The target is an HTH arsR-type domain-containing protein.

Target sequence: MNDPLSAAAEPTRRRILQLLARGPRTVGQISAEFTVTRSAISQHLLLLAGVGLVEAEKVGRERHYRVVPSGLRALQAEIDRFWTDELDQLVADAHEMRKHA

Starting binder sequence: MSEKEFEKELKRKIKFYTKKLKKAGEEQAKMTYTLFQISALIIGIANNNLELANKAIEEAKKEYEKAMKEIRKREAQ

Modelled complex:
């Protein structure tokens, strides 16, 4: 998965982002909030890290995950462009209808 | 940004979101709700106010569920 929007669209990964927004957490701390396996949470975190939305920091022998603010800002910009493109398409469709009339 | 300005921005996003839902089919409604959730979460993080962002997401969920009932009712006819 190479797309931050696709990575963040999955409900479990959105909840993981919400948890990490409150502070860094280990896989174990994250897993305690879900009914899925620790392995599944770890896979979600790897996907989020691969697209730049979270990052791991080694603290002693454990990995703590945190949100990456610049990655979140880039994702918001992508969403904003998506909304703008849809509006532009609606305007273009309206102009085409007027030409036909 | 102040909490009052942040709340105003969220209300504007909800109004825009609700209008999009009224014209949406099932798949577009699901995508629209997903995009709103992501955007609200990001903005909440940026403003250090996840409580207000989560409140906006819950309001959006109610509008989404209402829209889905309407869509499914039309498709059942």
């Amino acid at each position: 998965m190479n797309d931050p929007l696709s990575a963040a669209a999955e409900p479990t990964r959105r909840r993981i982002l919400q948890l990490l927004a409150r502070g860094p957490r280990t896989v174990g701390q994250i897993s305690a909030e879900f009914t899925v396996t620790r392995s599944a949470i770890s896979q979600h975190l790897l996907l989020l890290a691969g697209v730049g939305l979270v990052e791991a920091e080694k603290v002693g022998r454990e990995r703590h995950y945190r949100v990456v603010p610049s990655g979140l800002r880039a994702l918001q910009a992508e969403i904003d462009r998506f909304w703008t493109d849809e509006l532009d398409q609606l305007v273009a469709d309206a102009h085409e209808m007027r030409k036909h009339a | 940004m102040s909490e009052k300005e942040f709340e105003k921005e969220l209300k504007r996003k909800i109004k825009f979101y609700t209008k999009k839902l009224k014209k949406a089919g099932e798949e577009q409604a699901k995508m629209t709700y997903t995009l709103f959730q992501i955007s609200a979460l990001i903005i909440g993080i940026a403003n250090n106010n996840l409580e207000l962002a989560n409140k906006a997401i819950e309001e959006a969920k109610k509008e989404y569920e209402k829209a889905m009932k309407e869509i499914r009712k039309r498709e059942a006819q």

All structures and outcomes described here come from computational prediction, and none from experiment.

The first variant changes the binder by S39H/N54K, and predicted binding is greatly reduced. In the starting design, Ser39 on helix 2 hydrogen-bonds to target Gln76, and Asn54 on helix 3 to target Gln18. Larger side chains may disrupt these bonds, but the variant's placement is too uncertain to show this, and either change could be responsible.

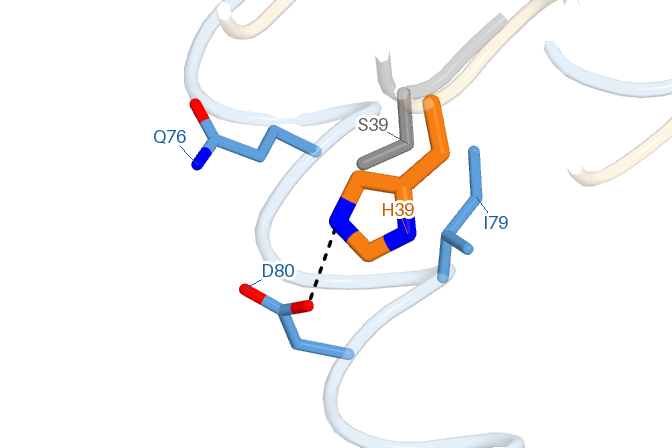
S39H beside target Gln76, Ile79 and Asp80, with the old side chain gray, the new one orange and target residues blue. In every panel, a dashed line is a polar contact in that particular model; the text follows the consensus of the predictions, so the two can differ.

L41S is expected to hurt binding. Leu41, on helix 2, lies against target Leu17 and Gln18. The variant cannot be placed reliably, but serine is plausibly too short to fill that space. The starting design remains the incumbent, the best so far.

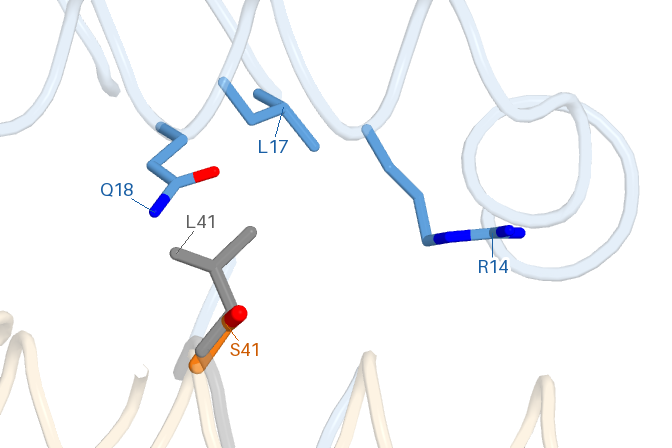
L41S laid onto the earlier design's pose, with target Arg14, Leu17 and Gln18.

With I38L/I42W, predicted binding falls sharply. On helix 2, Ile38 meets target Ala8, Arg14, Leu75 and Ile79, while Ile42 meets target Leu72, Leu75 and Gln76. This largely nonpolar surface may not accommodate a reshaped side chain or a bulky indole, although the model finds no dependable arrangement to confirm it.

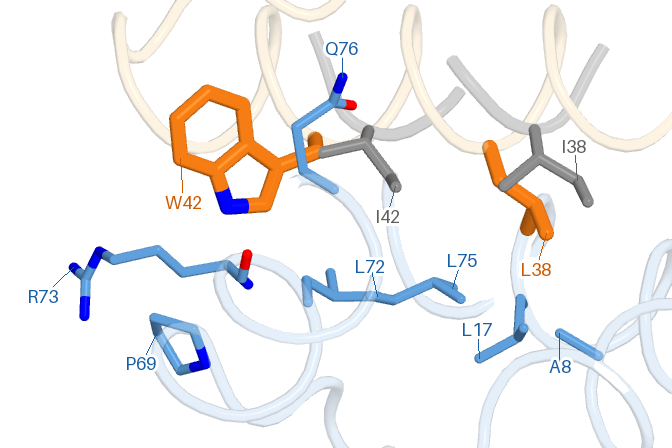
I38L/I42W with target Ala8, Leu17, Pro69, Leu72, Arg73, Leu75 and Gln76.

K23V/M31K improves predicted binding and becomes the incumbent. Neither position, on helices 1 and 2 respectively, holds a lasting contact with the target before or after. Target Arg14 trades binder Ile38 for Leu41 as a partner, and binder Leu50 leaves target Ala21, but these shifts do not explain the gain.

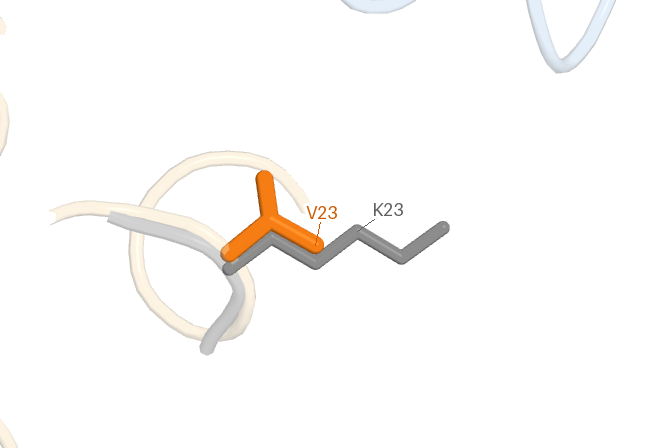
K23V, with the old binder laid onto the new pose and no target residue near enough to draw.

A46L is expected to help, and is carried forward. Ala46 on helix 2 has no persistent partner, whereas leucine reaches target Pro69, Leu72 and Arg73. The gain probably comes from burying more nonpolar surface, which the proline ring, the leucine and the arginine's hydrocarbon stem can all supply. Nearby, binder Ile45 gains target Leu17, while Ile38 loses target Leu75.

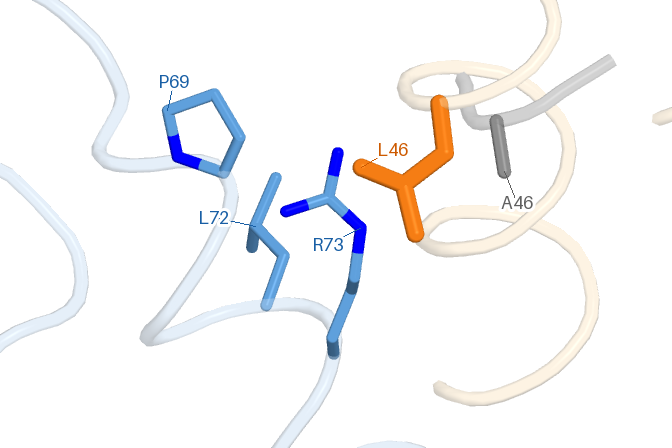
A46L with target Pro69, Leu72 and Arg73.

For L46I/N54Y, predicted binding is reduced. Isoleucine, which branches closer to the backbone, keeps target Arg73 but gives up Pro69 and Leu72. Tyr54 preserves the hydrogen bond to target Gln18 and also rests against it, while binder Leu50 loses that residue. Poorer packing at 46 is a plausible cause, though the two changes are not separated.

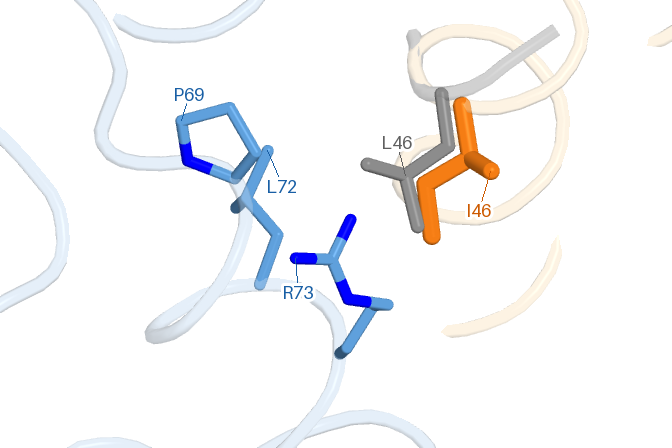
L46I with target Pro69, Leu72 and Arg73.

K20H/T34Y also lowers predicted binding. On helix 1, His20 retains the lysine's contacts with target Trp83 and Glu86 and adds Leu90. On helix 2, Tyr34 touches target Ala9, as threonine does. The contacts offer no clear explanation, although histidine, being mostly neutral, would complement the glutamate less well.

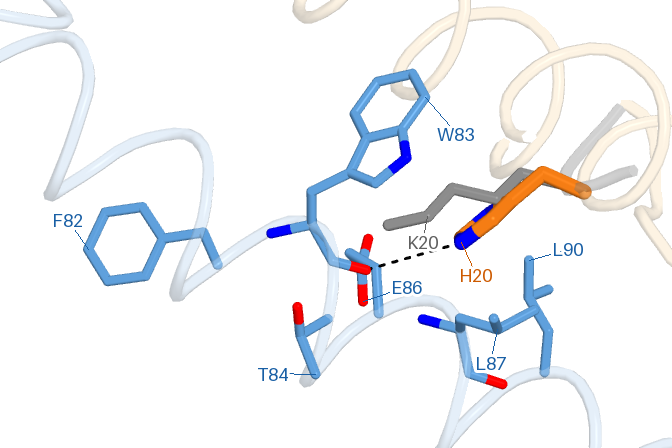
K20H with target Phe82, Trp83, Thr84, Glu86, Leu87 and Leu90.

K13L/L41N leaves predicted binding essentially unchanged, so the incumbent stays. Position 13 on helix 1 exchanges a salt bridge to target Asp80 for packing against target Trp83. Asn41 gives up target Arg14 and Leu17 but stays on Gln18, now with a hydrogen bond, and binder Ser39 switches its own bond from target Gln76 to Trp83. Gains and losses may cancel, with asparagine offering a reach that serine lacks at 41.

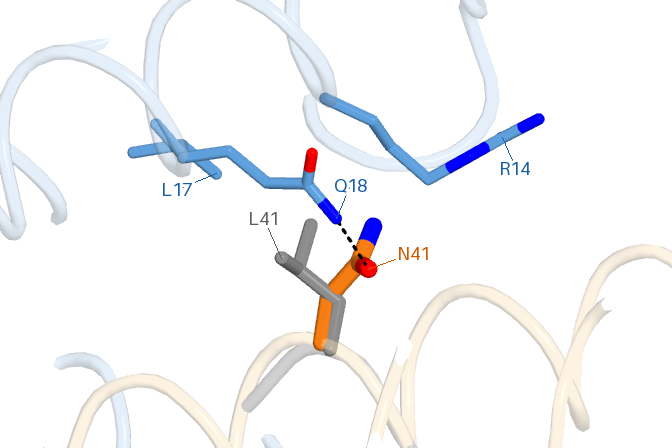
L41N with target Arg14, Leu17 and Gln18.

Predicted binding improves with F6L/T32I, the new incumbent. Position 6 on helix 1 stays clear of the target. On helix 2, Thr32 only grazes target Trp83, while isoleucine settles against it, and binder Phe36 loses its contact there. A larger, wholly nonpolar side chain should suit the indole, but a contribution from F6L cannot be excluded.

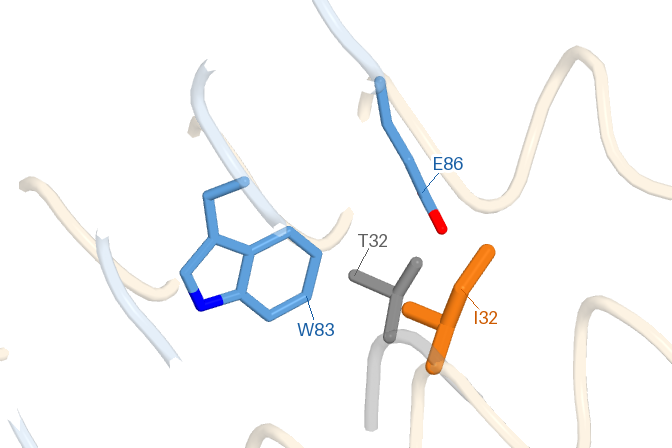
T32I with target Trp83 and Glu86.

F16K/Q37K makes little difference to predicted binding. Phe16 on helix 1 lies against target Trp83 and Leu87, and lysine keeps neither contact, though binder Tyr17 now meets Trp83 and may compensate. On helix 2, Lys37 puts a positive charge near target Arg14, which the glutamine only brushes. The pair brings no evident net cost, but is not kept.

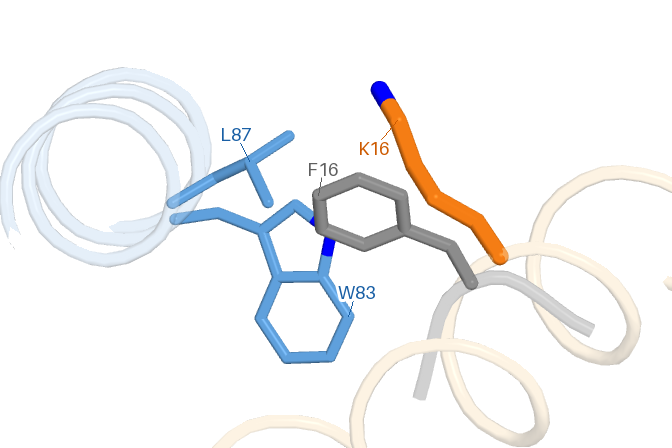
F16K with target Trp83 and Leu87.

I42V/L50Y is expected to hurt. Val42 still touches target Leu72, Leu75 and Gln76, and Tyr50 on helix 3 adds target Ala21 to the leucine's contact with Gln18. Since both positions keep their partners, the contacts leave the decline unexplained.

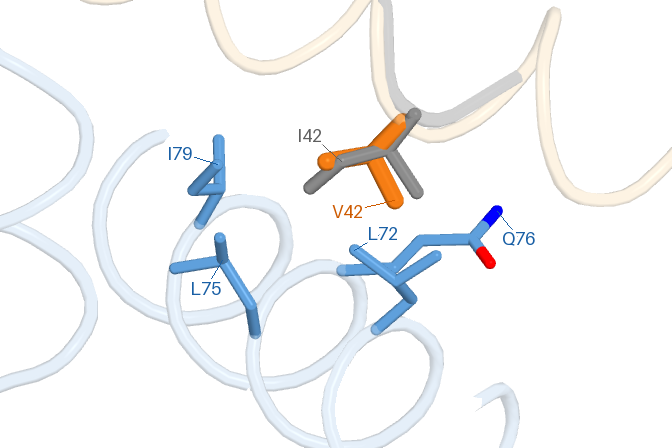
I42V with target Leu72, Leu75, Gln76 and Ile79.

Under L41I/I42A, predicted binding is reduced. Ile41 keeps target Arg14 and Gln18, but Ala42 retains only target Gln76, losing Leu72 and Leu75. Binder Asn54 also loses its hydrogen bond to target Gln18. A hydrophobic gap at 42 is a likely cause, although L41I may share in the effect.

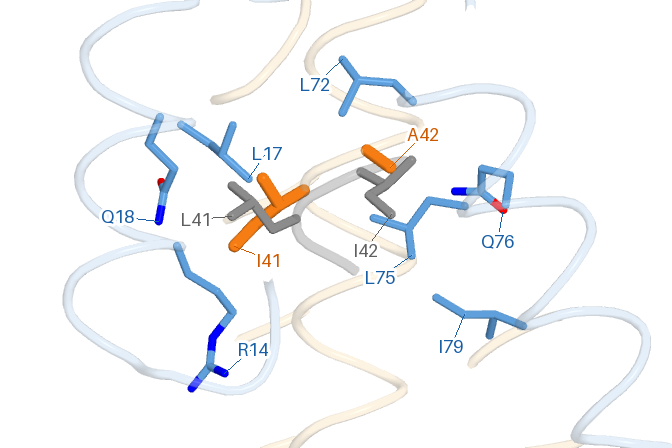
L41I/I42A with target Arg14, Leu17, Gln18, Leu72, Leu75, Gln76 and Ile79.

I38L alone reduces predicted binding. The incumbent's Ile38 fits among target Ala8, Ala9, Leu75 and Ile79. Leucine keeps Ala8 and Ile79 and picks up Arg14, but loses Ala9 and Leu75. As the two side chains are isomers, the site appears to discriminate by shape.

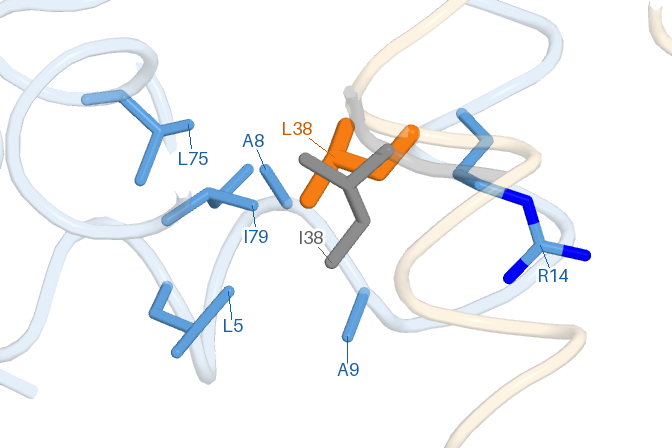
I38L with target Leu5, Ala8, Ala9, Arg14, Leu75 and Ile79.

With F16K/I43A, predicted binding is about the same, and the incumbent stands. Lys16 only skims target Trp83 and loses Leu87, while position 43 on helix 2 has a marginal contact with target Gln76 as either residue. Both variants carrying F16K thus suggest that the aromatic ring is dispensable.

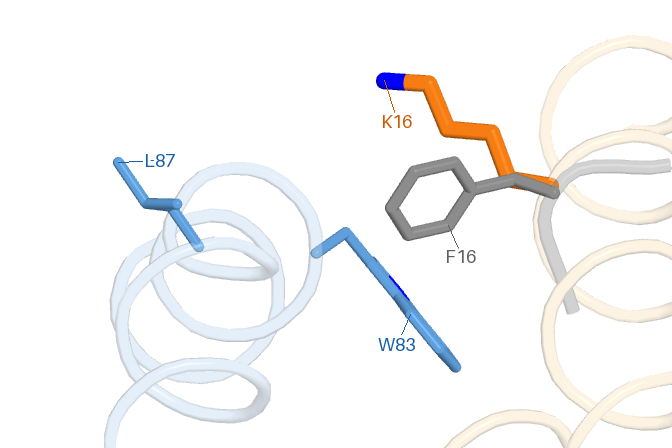
F16K with target Trp83 and Leu87.

K13S has no appreciable effect on predicted binding and is not adopted. Serine abandons the salt bridge to target Asp80 and finds no lasting replacement. That ion pair probably contributes little, as is common when water competes for both charges.

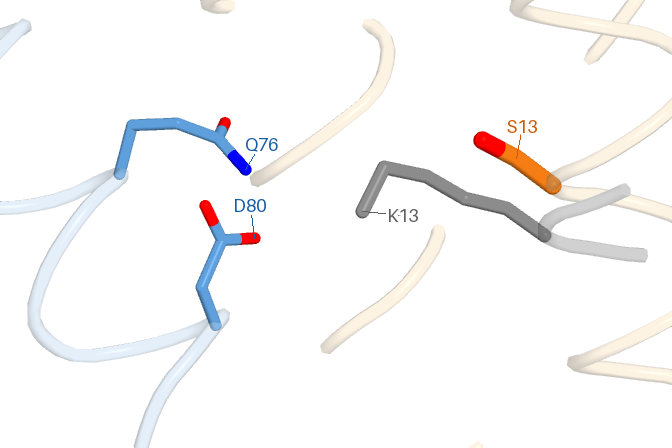
K13S with target Gln76 and Asp80.

I42V by itself leaves predicted binding roughly level, and the incumbent is retained. Valine, one carbon smaller but similarly branched, preserves the contacts with target Leu72, Leu75 and Gln76. The earlier decline with I42V/L50Y therefore points to Tyr50, alone or in combination with the valine.

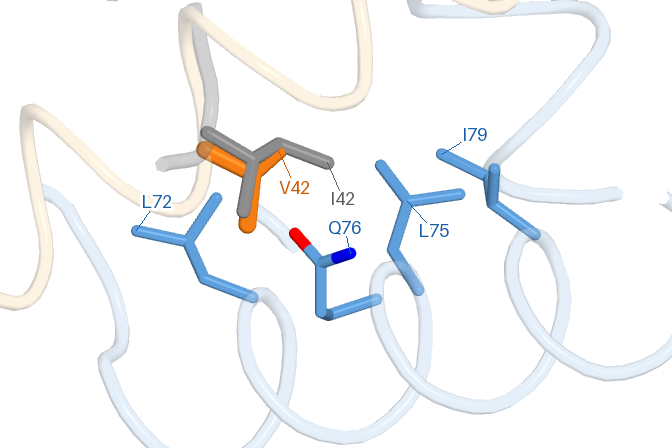
I42V with target Leu72, Leu75, Gln76 and Ile79.

K19V/I38N is expected to hurt severely. On helix 1, Val19 makes slight contact with target Leu90, which lysine does not engage. Asn38 keeps only target Ala8, losing Ala9, Leu75 and Ile79. A polar amide in this hydrophobic site is the likelier cause, consistent with the sensitivity to I38L, though K19V is not tested separately.

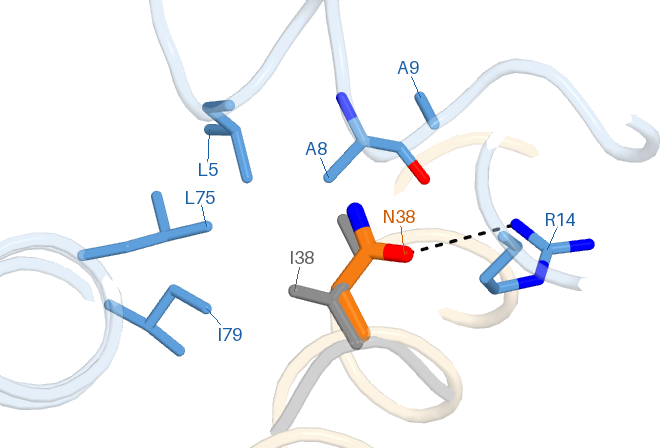
I38N with target Leu5, Ala8, Ala9, Arg14, Leu75 and Ile79.

The best design overall combines F6L/K23V/M31K/T32I/A46L. Its modelled interface is confident, and its predicted binding is greatly improved over the start.

Final binder sequence: MSEKELEKELKRKIKFYTKKLKVAGEEQAKKIYTLFQISALIIGILNNNLELANKAIEEAKKEYEKAMKEIRKREAQ

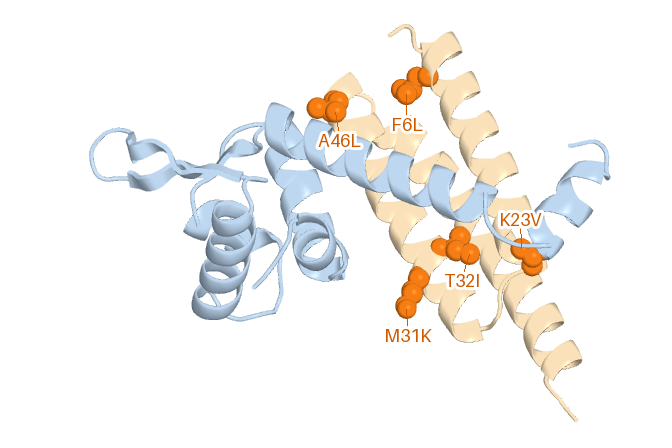
The final complex, with the target pale blue, the binder pale orange and the side chains that differ from the start as orange spheres.

For this target, the predictions favor a binder whose helix 2 presents a closely fitted hydrophobic face. They favor isoleucine at 38 against target Ala8, Ala9, Leu75 and Ile79, isoleucine or valine at 42 against target Leu72 and Leu75, and leucine at 46 reaching target Pro69, Leu72 and Arg73. Position 41 appears to need enough length to engage target Gln18, as leucine or asparagine does. Ile32 on target Trp83 is favored as part of a pair, and the neighboring binder contacts of Leu35 and Ile45 remain untested.

Ser39 and Asn54, which hydrogen-bond to target Gln76 and Gln18, are best retained on present evidence, as are Lys20 and Thr34, whereas binder positions 13 and 16 appear tolerant. The predictions disfavor leucine at 38 and serine at 41. With less certainty, because the changes come in pairs, they also argue against a polar residue at 38, alanine or tryptophan at 42, isoleucine at 46 and tyrosine at 50.